Engineer: The binder covers a patch of a four helix bundle protein from Dyadobacter, possibly one domain of it: the N-terminus, a loop between helices and the C-terminal stretch.

The target sequence: MRLEDLQIYQMAMKLGEDVWQIISEWSYWDKEAFGKQLIRAADSIAANLAEGFGRYHLKDSLNFCYYSRGSLKETISWLTKACNRNLLSKEKFEELTQLCNTLSIKLNNYIKTLRVPNFTVNK

The starting 82-residue minibinder: MPKPSFRHQYALAAENKGNKEIVERILKEMKKVLPKELYELFKGLVKVAKGELSEEEAKKVKKSLKKFVKKNGEEELDYKAQ

In silico complex, binder last:
């Protein structure tokens, strides 16, 4: 089974594309001052998942999952700023952050399954 | 071509536990590449994730996994045929 079959990867790729479409409508100045940082953070979510999926050792795979989780939080921060600065509608902001929240939950579950100690108690 | 790892393929199966076609494909692939003992553990873990085992059966799978890890080391779950 391939990386492309991983749901969190599919969602991360979609998030990156959604962000790309949004910033494509921004002025040149807003792209340069703000959009480049936002898209770099958003695209890093999927990129780090892909890197970790290619690793043999659990420690390496987990580290890239942690980097992806960090990029996800950074993306939320940039989206919040974009909304506050009227670069992103409140409706679109809520849509994207819902996707981010769902992805965060699934990413944490993926991390748990990579450790295979899923048999430890989750009350 | 990268070889499938126990951990990543289990995570993929668990993520897709509601998709019978994907899970079945993962099980078929892993049967070809894992040693029999490790494949039975893999298959058992997938069944636990899907809720297809009784509590007693799930406990047996968990006990067998703990025994395997204690004997062979946790890195054996990163097993890839070379």
């Amino acid at each position: 089974m391939r990386l492309e079959d991983l749901q969190i990867y599919q969602m991360a790729m979609k998030l990156g594309e959604d962000v790309w479409q949004i910033i494509s409508e921004w002025s040149y100045w807003d792209k340069e001052a703000f959009g480049k940082q936002l898209i770099r953070a958003a695209d890093s979510i999927a990129a780090n998942l892909a890197e970790g999926f290619g690793r043999y050792h659990l420690k390496d795979s987990l580290n890239f999952c942690y980097y992806s989780r960090g990029s996800l939080k950074e993306t939320i921060s940039w989206l919040t700023k974009a909304c506050n600065r009227n670069l992103l509608s409140k409706e679109k902001f809520e849509e994207l952050t819902q996707l981010c929240n769902t992805l965060s939950i699934k990413l944490n579950n993926y991390i748990k399954t990579l450790r295979v100690p899923n048999f430890t108690v989750n009350k | 071509m990268p070889k499938p790892s126990f951990r990543h393929q289990y995570a993929l199966a668990a993520e897709n536990k509601g998709n019978k076609e994907i899970v079945e494909r993962i099980l078929k692939e892993m049967k070809k590449v894992l040693p029999k003992e490790l494949y039975e553990l893999f298959k058992g873990l997938v069944k636990v994730a899907k809720g297809e085992l009784s509590e007693e059966e799930a406990k047996k799978v968990k006990k067998s996994l703990k025994k395997f890890v204690k004997k062979n080391g946790e890195e054996e779950l990163d097993y890839k045929a070379q």

Analyst: All structures here are modelled, so every effect on binding is a prediction, not a measurement.

Engineer: Take the binder swaps A11V and K80A. Ala11, in helix 1, sits against target Tyr110, and loop residue Lys80 against target Tyr56.

Analyst: This design is inferior to the start by the score, with no reliable placement. Branched valine may crowd the helix face, or alanine may leave the tyrosine uncovered.

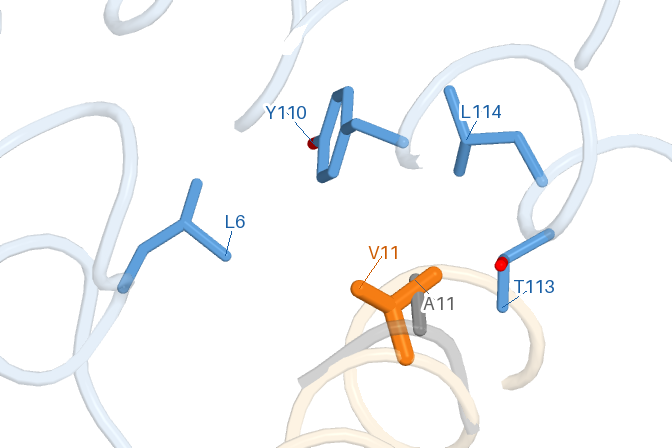
A11V beside target Leu6, Tyr110, Thr113 and Leu114, with the old side chain gray, the new one orange and target residues blue. The close-ups each come from a single predicted structure, whose polar contacts are dashed; some don't hold up in repeat predictions, and the text doesn't count them.

Engineer: What about L12Y, E15V and E74Q? In helix 1, Leu12 touches target Met1, Asp5 and Leu6, while Glu15 hydrogen-bonds to target Gln7 and Ile8. Glu74, in a loop, has no steady partner.

Analyst: By the score it is inferior to the start, and its pose is uncertain. Tyrosine's hydroxyl might fit poorly among greasy neighbours, though three swaps share the result.

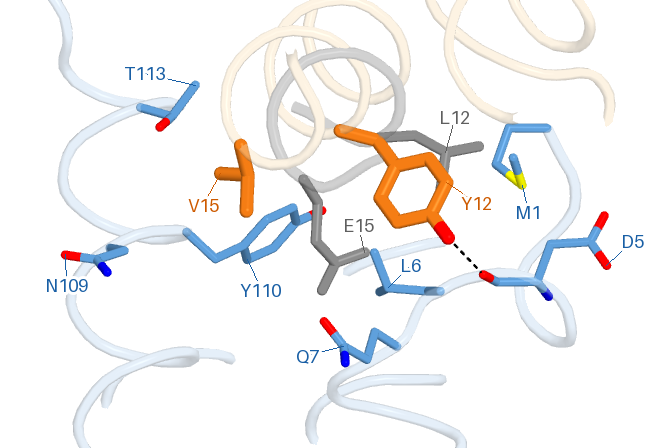
L12Y and E15V near target Met1, Asp5, Leu6 and Gln7.

Engineer: And E15Q, E29K and K80N? Besides the Glu15 and Lys80 contacts, this involves Glu29 in helix 2, which bonds to the backbone of target Met1.

Analyst: The start stays ahead, as this is inferior by the score. No convincing complex forms. Reversing the charge near the target's amino terminus could be unfavorable.

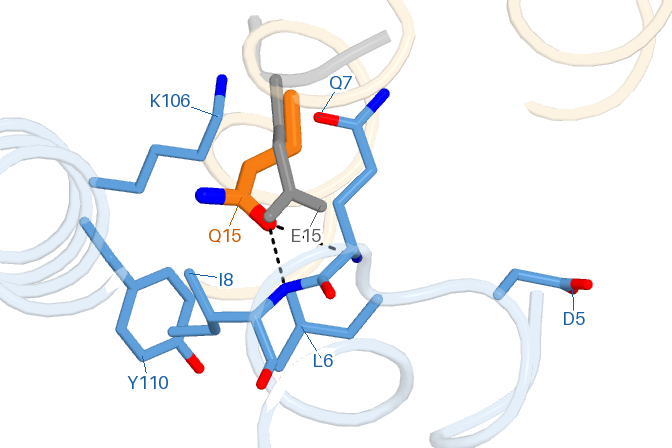
E15Q near target Leu6, Gln7 and Ile8.

Engineer: Suppose A11M and E15Y, where the old residues meet target Tyr110 and Gln7, respectively?

Analyst: That is inferior to the start by the score, without a dependable pose. Both valine and methionine at binder position 11 now appear in losing designs, suggesting limited room, though neither comes alone.

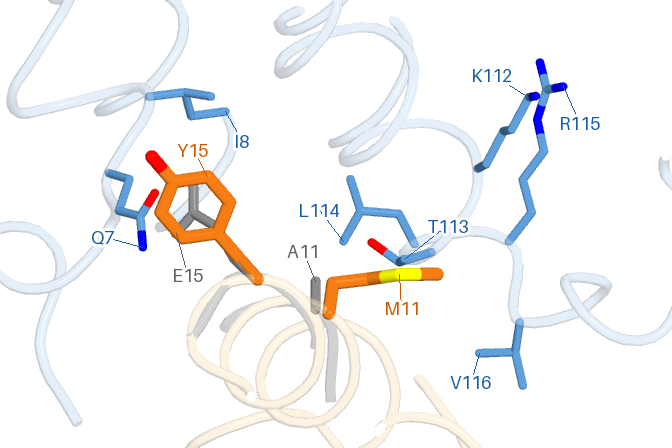
E15Y and A11M with target Gln7, Ile8, Thr113 and Leu114.

Engineer: How about R7Y, L12F, E15D and Y79R? Arg7, in helix 1, touches target Leu58 and bonds to the backbone of target Leu114. Leu12 and Glu15 face the target's N-terminal segment, and loop residue Tyr79 has no lasting contact.

Analyst: Superior by the score, this becomes the best design so far, and all four swaps carry forward. The binder shifts. Tyr7 lies against target Leu58 and Pro117, while Phe12 keeps leucine's partners and adds target Arg2 and Phe53. Binder Glu74 gains a hydrogen bond to target His57. Asp15 and Arg79 hold nothing steadily, so the Glu15 bonds are dispensable in this pose. The broad aromatic rings plausibly cover the nonpolar surface better.

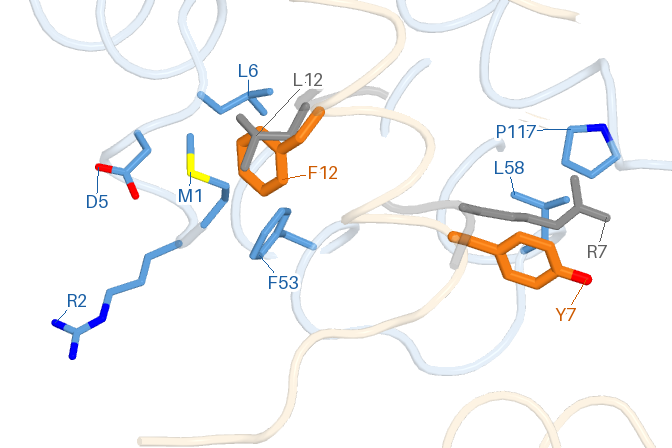
L12F and R7Y among target Met1, Leu6, Phe53, Leu58 and Pro117.

Engineer: From there, A14D and E75Q? Ala14 in helix 1 rests on target Thr113, and loop residue Glu75 on target Tyr56.

Analyst: It is far inferior by the score to the best design so far, and its placement is unreliable. Aspartate suits helices poorly and could put a charge into a close contact.

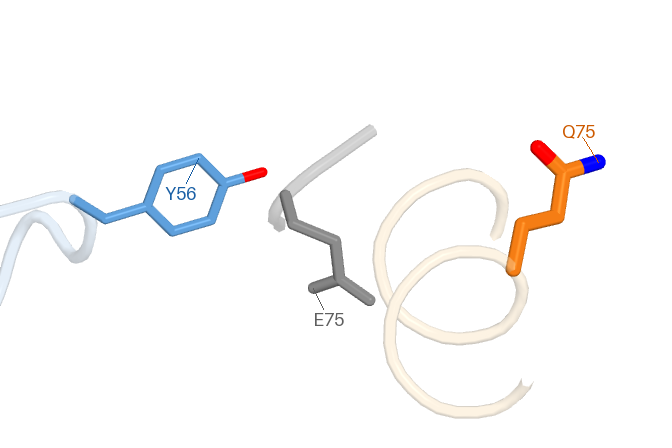
E75Q beside target Tyr56.

Engineer: Consider H8I, A14S, D15H and K66M. His8 in helix 1 touches target Phe53, Ala14 meets target Thr113, Asp15 is free, and Lys66 in helix 4 lies on target Phe119.

Analyst: The score makes this far inferior, with no credible pose. Isoleucine lacks histidine's flat, polar ring, which may matter, but the other swaps obscure the cause.

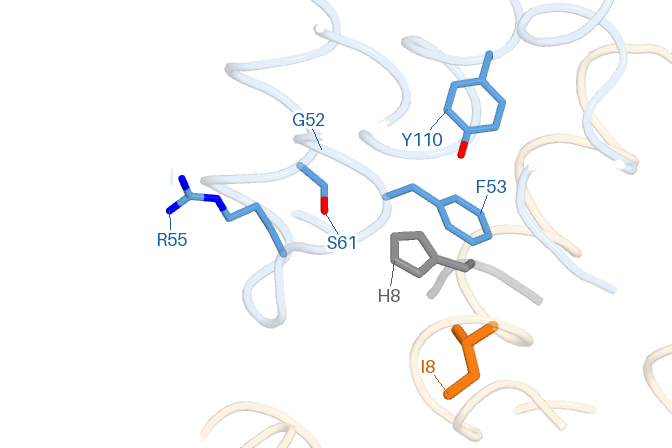
H8I near target Gly52, Phe53, Ser61 and Tyr110.

Engineer: What of A14S with K66S, at those same contacts with target Thr113 and Phe119?

Analyst: By the score, it is far inferior to the best design so far and cannot be placed reliably. So a large loss can occur with binder His8 intact. Serine may weaken either helix, and it lacks lysine's reach.

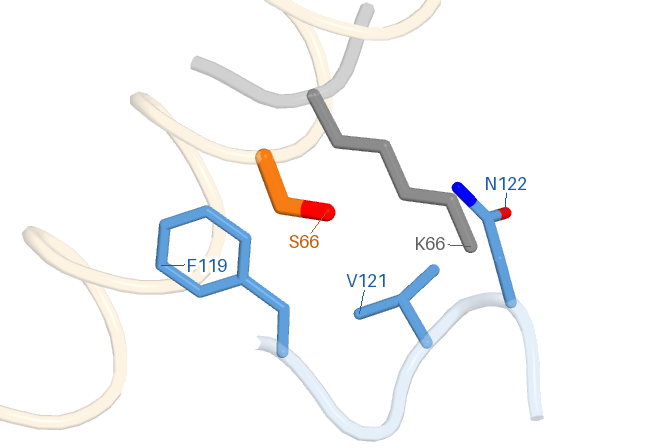
K66S near target Phe119, Val121 and Asn122.

Engineer: In helix 4, Lys62 contacts target Val116 and Leu65 contacts target Phe119. How do K62L and L65F fare?

Analyst: The pair is superior by the score and joins the best design so far. Leu62 covers target Val116 and Pro117, and Phe65 settles on that proline too. Binder Lys66 leaves target Phe119, but binder Tyr7 gains target Tyr56 and His57, and binder Ser5 makes a backbone hydrogen bond with target Phe53. Nonpolar side chains probably suit this hydrophobic tail.

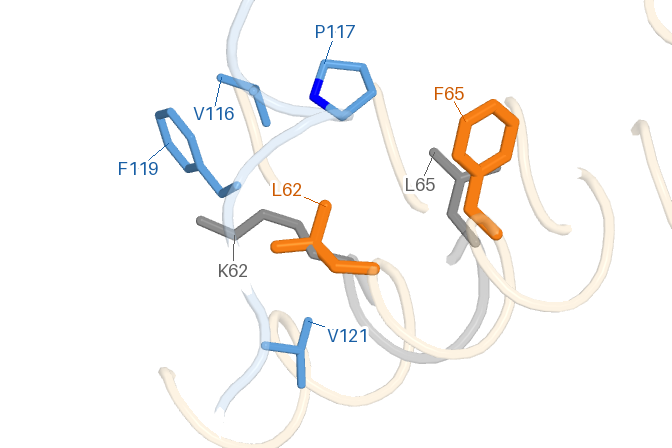
K62L and L65F beside target Val116, Pro117 and Phe119.

Engineer: Then K3F with L62K? Lys3, in the opening loop, grazes target Gly54, and Leu62 covers target Val116 and Pro117.

Analyst: This one is inferior by the score, so leucine stays. Phe3 finds no stable partner, Lys62 only brushes the target's tail, and binder Tyr7 loses target His57. Looser packing at position 62 is a likely contributor.

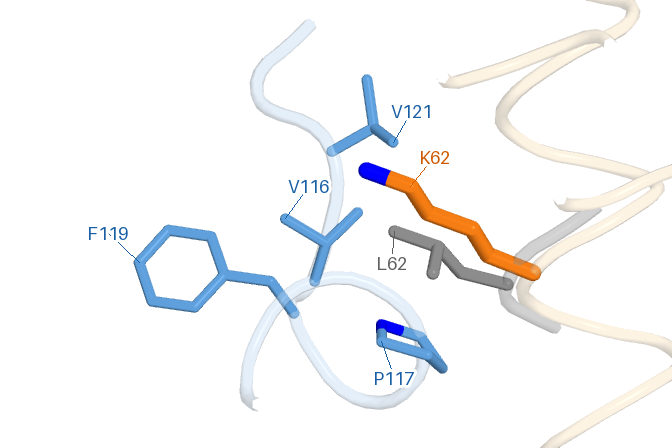
L62K beside target Val116, Pro117 and Phe119.

Engineer: And Y7R with F65L? Tyr7 spans target Tyr56, His57, Leu58 and Pro117, and Phe65 shares that proline.

Analyst: Restoring those starting residues is far inferior by the score, leaving no trustworthy pose. Both rings around the proline go, suggesting that at least one matters.

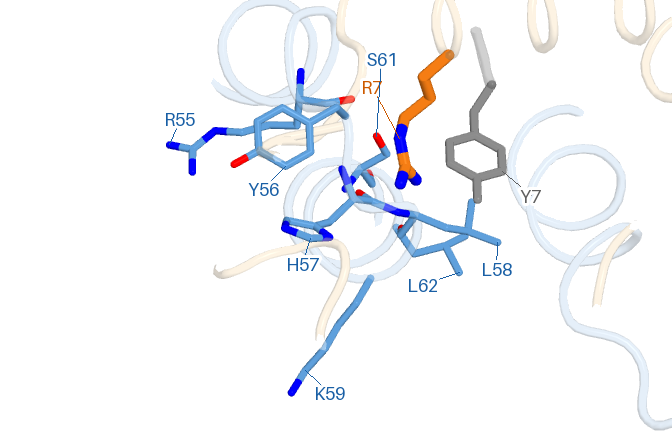
Y7R near target Tyr56, His57 and Leu58.

Engineer: Take K3A, P4S, K66S and E75Q. Lys3 skims target Gly54, and its loop neighbour Pro4 touches target Met1 and Phe53. Lys66 now meets target Asn118 and bonds to the backbone of target Phe119, while Glu75 lies on target Tyr56.

Analyst: Against the best design so far, it is far inferior by the score, and the complex is uncertain. Serine at binder position 4 may offer too little nonpolar surface, although K66S and E75Q also feature in earlier losses.

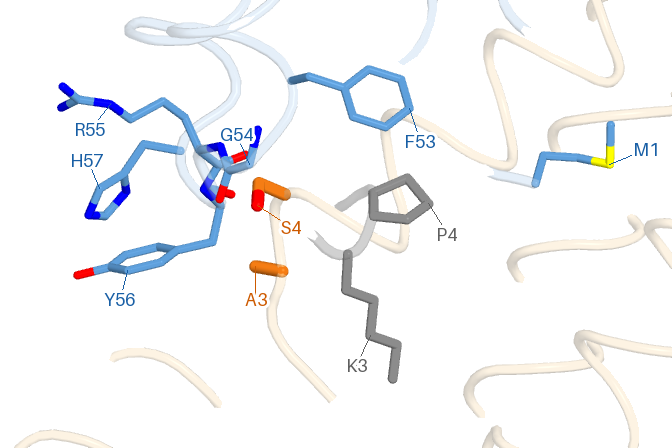
P4S and K3A near target Met1, Phe53 and Gly54.

Engineer: What happens with S5K, F12L, A14V and L62P? Loop residue Ser5 bonds to the backbone of target Phe53 and Arg55. Phe12 covers target Met1, Asp5 and Leu6, Ala14 grazes target Thr113, and Leu62 meets target Val116 and Pro117.

Analyst: The result is far inferior by the score, with no firm placement. Proline could disrupt helix 4, and lysine may not reproduce serine's short-range hydrogen bonding.

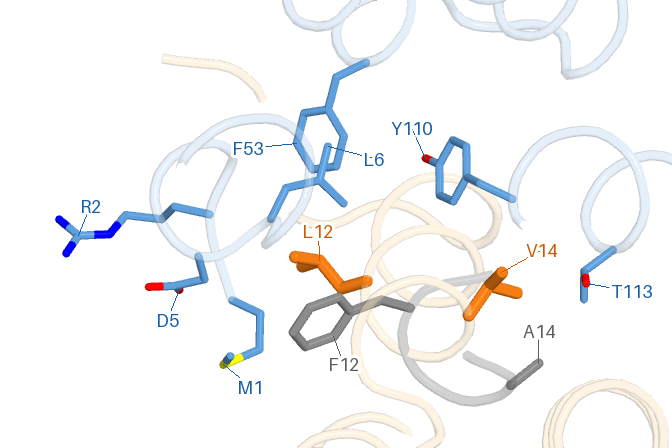
F12L and A14V near target Met1, Leu6, Phe53 and Thr113.

Engineer: How about P4L, Y10M and M30R? Pro4 touches target Met1 and Phe53. Tyr10, in helix 1, contacts target Thr113 and Pro117, bonding to the threonine's backbone. Met30 in helix 2 has no steady partner.

Analyst: Far superior by the score, this is now the best design so far, with all three swaps kept. Leu4 nestles among target Met1, Arg2, Leu3, Leu6 and Phe53 and makes a backbone hydrogen bond with that methionine. Unlike proline, leucine has a backbone NH to donate, which may help. The binder's own Met1 gains target Arg2, Glu4 and Tyr9. Met10 keeps only target Pro117, and Arg30 stays unengaged. The contacts point toward Leu4, but no design isolates it.

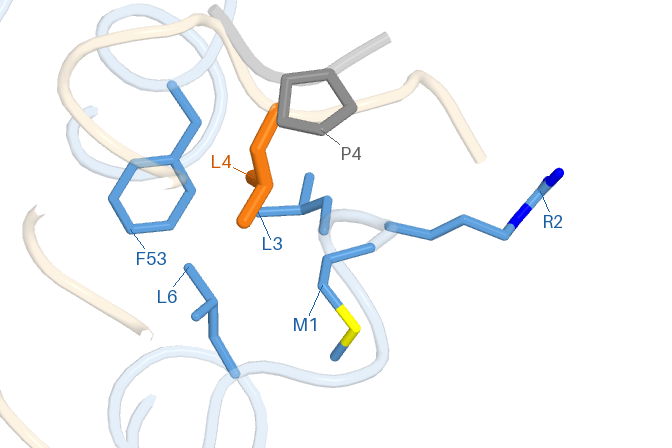
P4L among target Met1, Arg2, Leu3, Leu6 and Phe53.

Engineer: What do K3F and L62K do on this background? Lys3 lightly touches target Met1, Arg2 and Phe53, and Leu62 covers target Val116, Pro117 and Phe119.

Analyst: Here the pair is far inferior by the score, and the pose becomes unreliable. A charge may suit that greasy tail poorly, though Phe3 could also disturb the binder's N-terminal contacts.

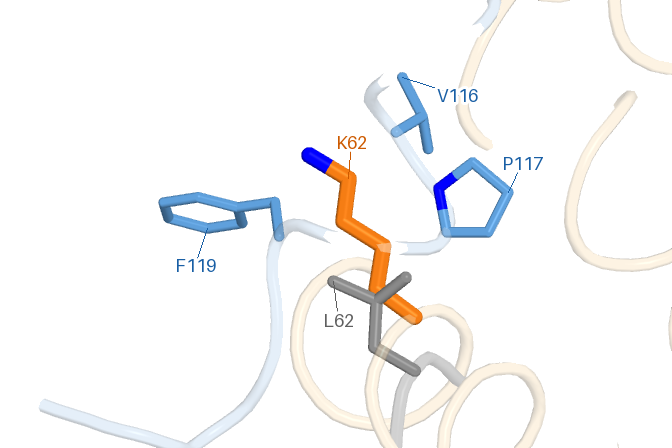
L62K near target Val116, Pro117 and Phe119.

Engineer: And Y7M, F12W, V48A and L62K? Tyr7 spans target Tyr56, His57, Leu58 and Pro117, and Phe12 meets target Met1 and Leu6. Val48 in helix 3 touches target Val116, as does Leu62.

Analyst: By the score it is far inferior to the best design so far, with no convincing complex. Tryptophan may be too bulky, while the other swaps could thin the packing around the target's tail.

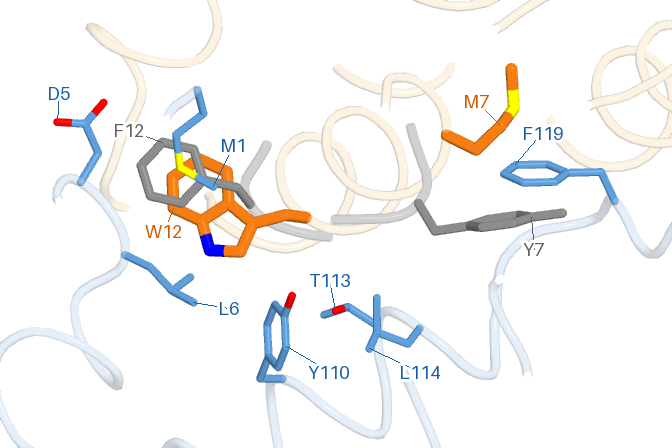
F12W and Y7M near target Met1, Leu6, Tyr110 and Leu114.

Engineer: Which design comes out on top overall?

Analyst: The one carrying P4L, R7Y, Y10M, L12F, E15D, M30R, K62L, L65F and Y79R. It is far superior to the start by the score, with a confidently predicted interface.

Its sequence: MPKLSFYHQMAFAADNKGNKEIVERILKERKKVLPKELYELFKGLVKVAKGELSEEEAKKVLKSFKKFVKKNGEEELDRKAQ

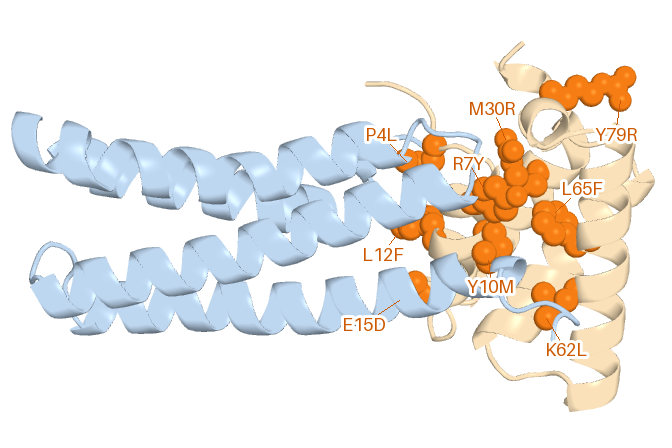
The whole final complex, with the target pale blue, the binder pale orange and side chains that differ from the start as orange spheres.

Engineer: So what does this target want from a binder?

Analyst: The predictions favor nonpolar cover at both ends of the target chain. Binder Leu4 and Phe12 cover target Met1 and Leu6. Binder Tyr7, Met10, Leu62 and Phe65 gather around target Pro117, with Val48 on neighbouring target Val116.

Between those ends, the favored design keeps polar anchors. Binder Ser5 bonds to the target's backbone, binder His8 to target Ser61 and Tyr110, and binder Glu74 and Glu75 to target His57 and Tyr56.

The predictions also lean toward alanine at binder positions 11 and 14, and away from lysine or proline at 62, serine at 66 and giving up both rings at 7 and 65. Every swap comes with others, so these preferences are inferred from combinations.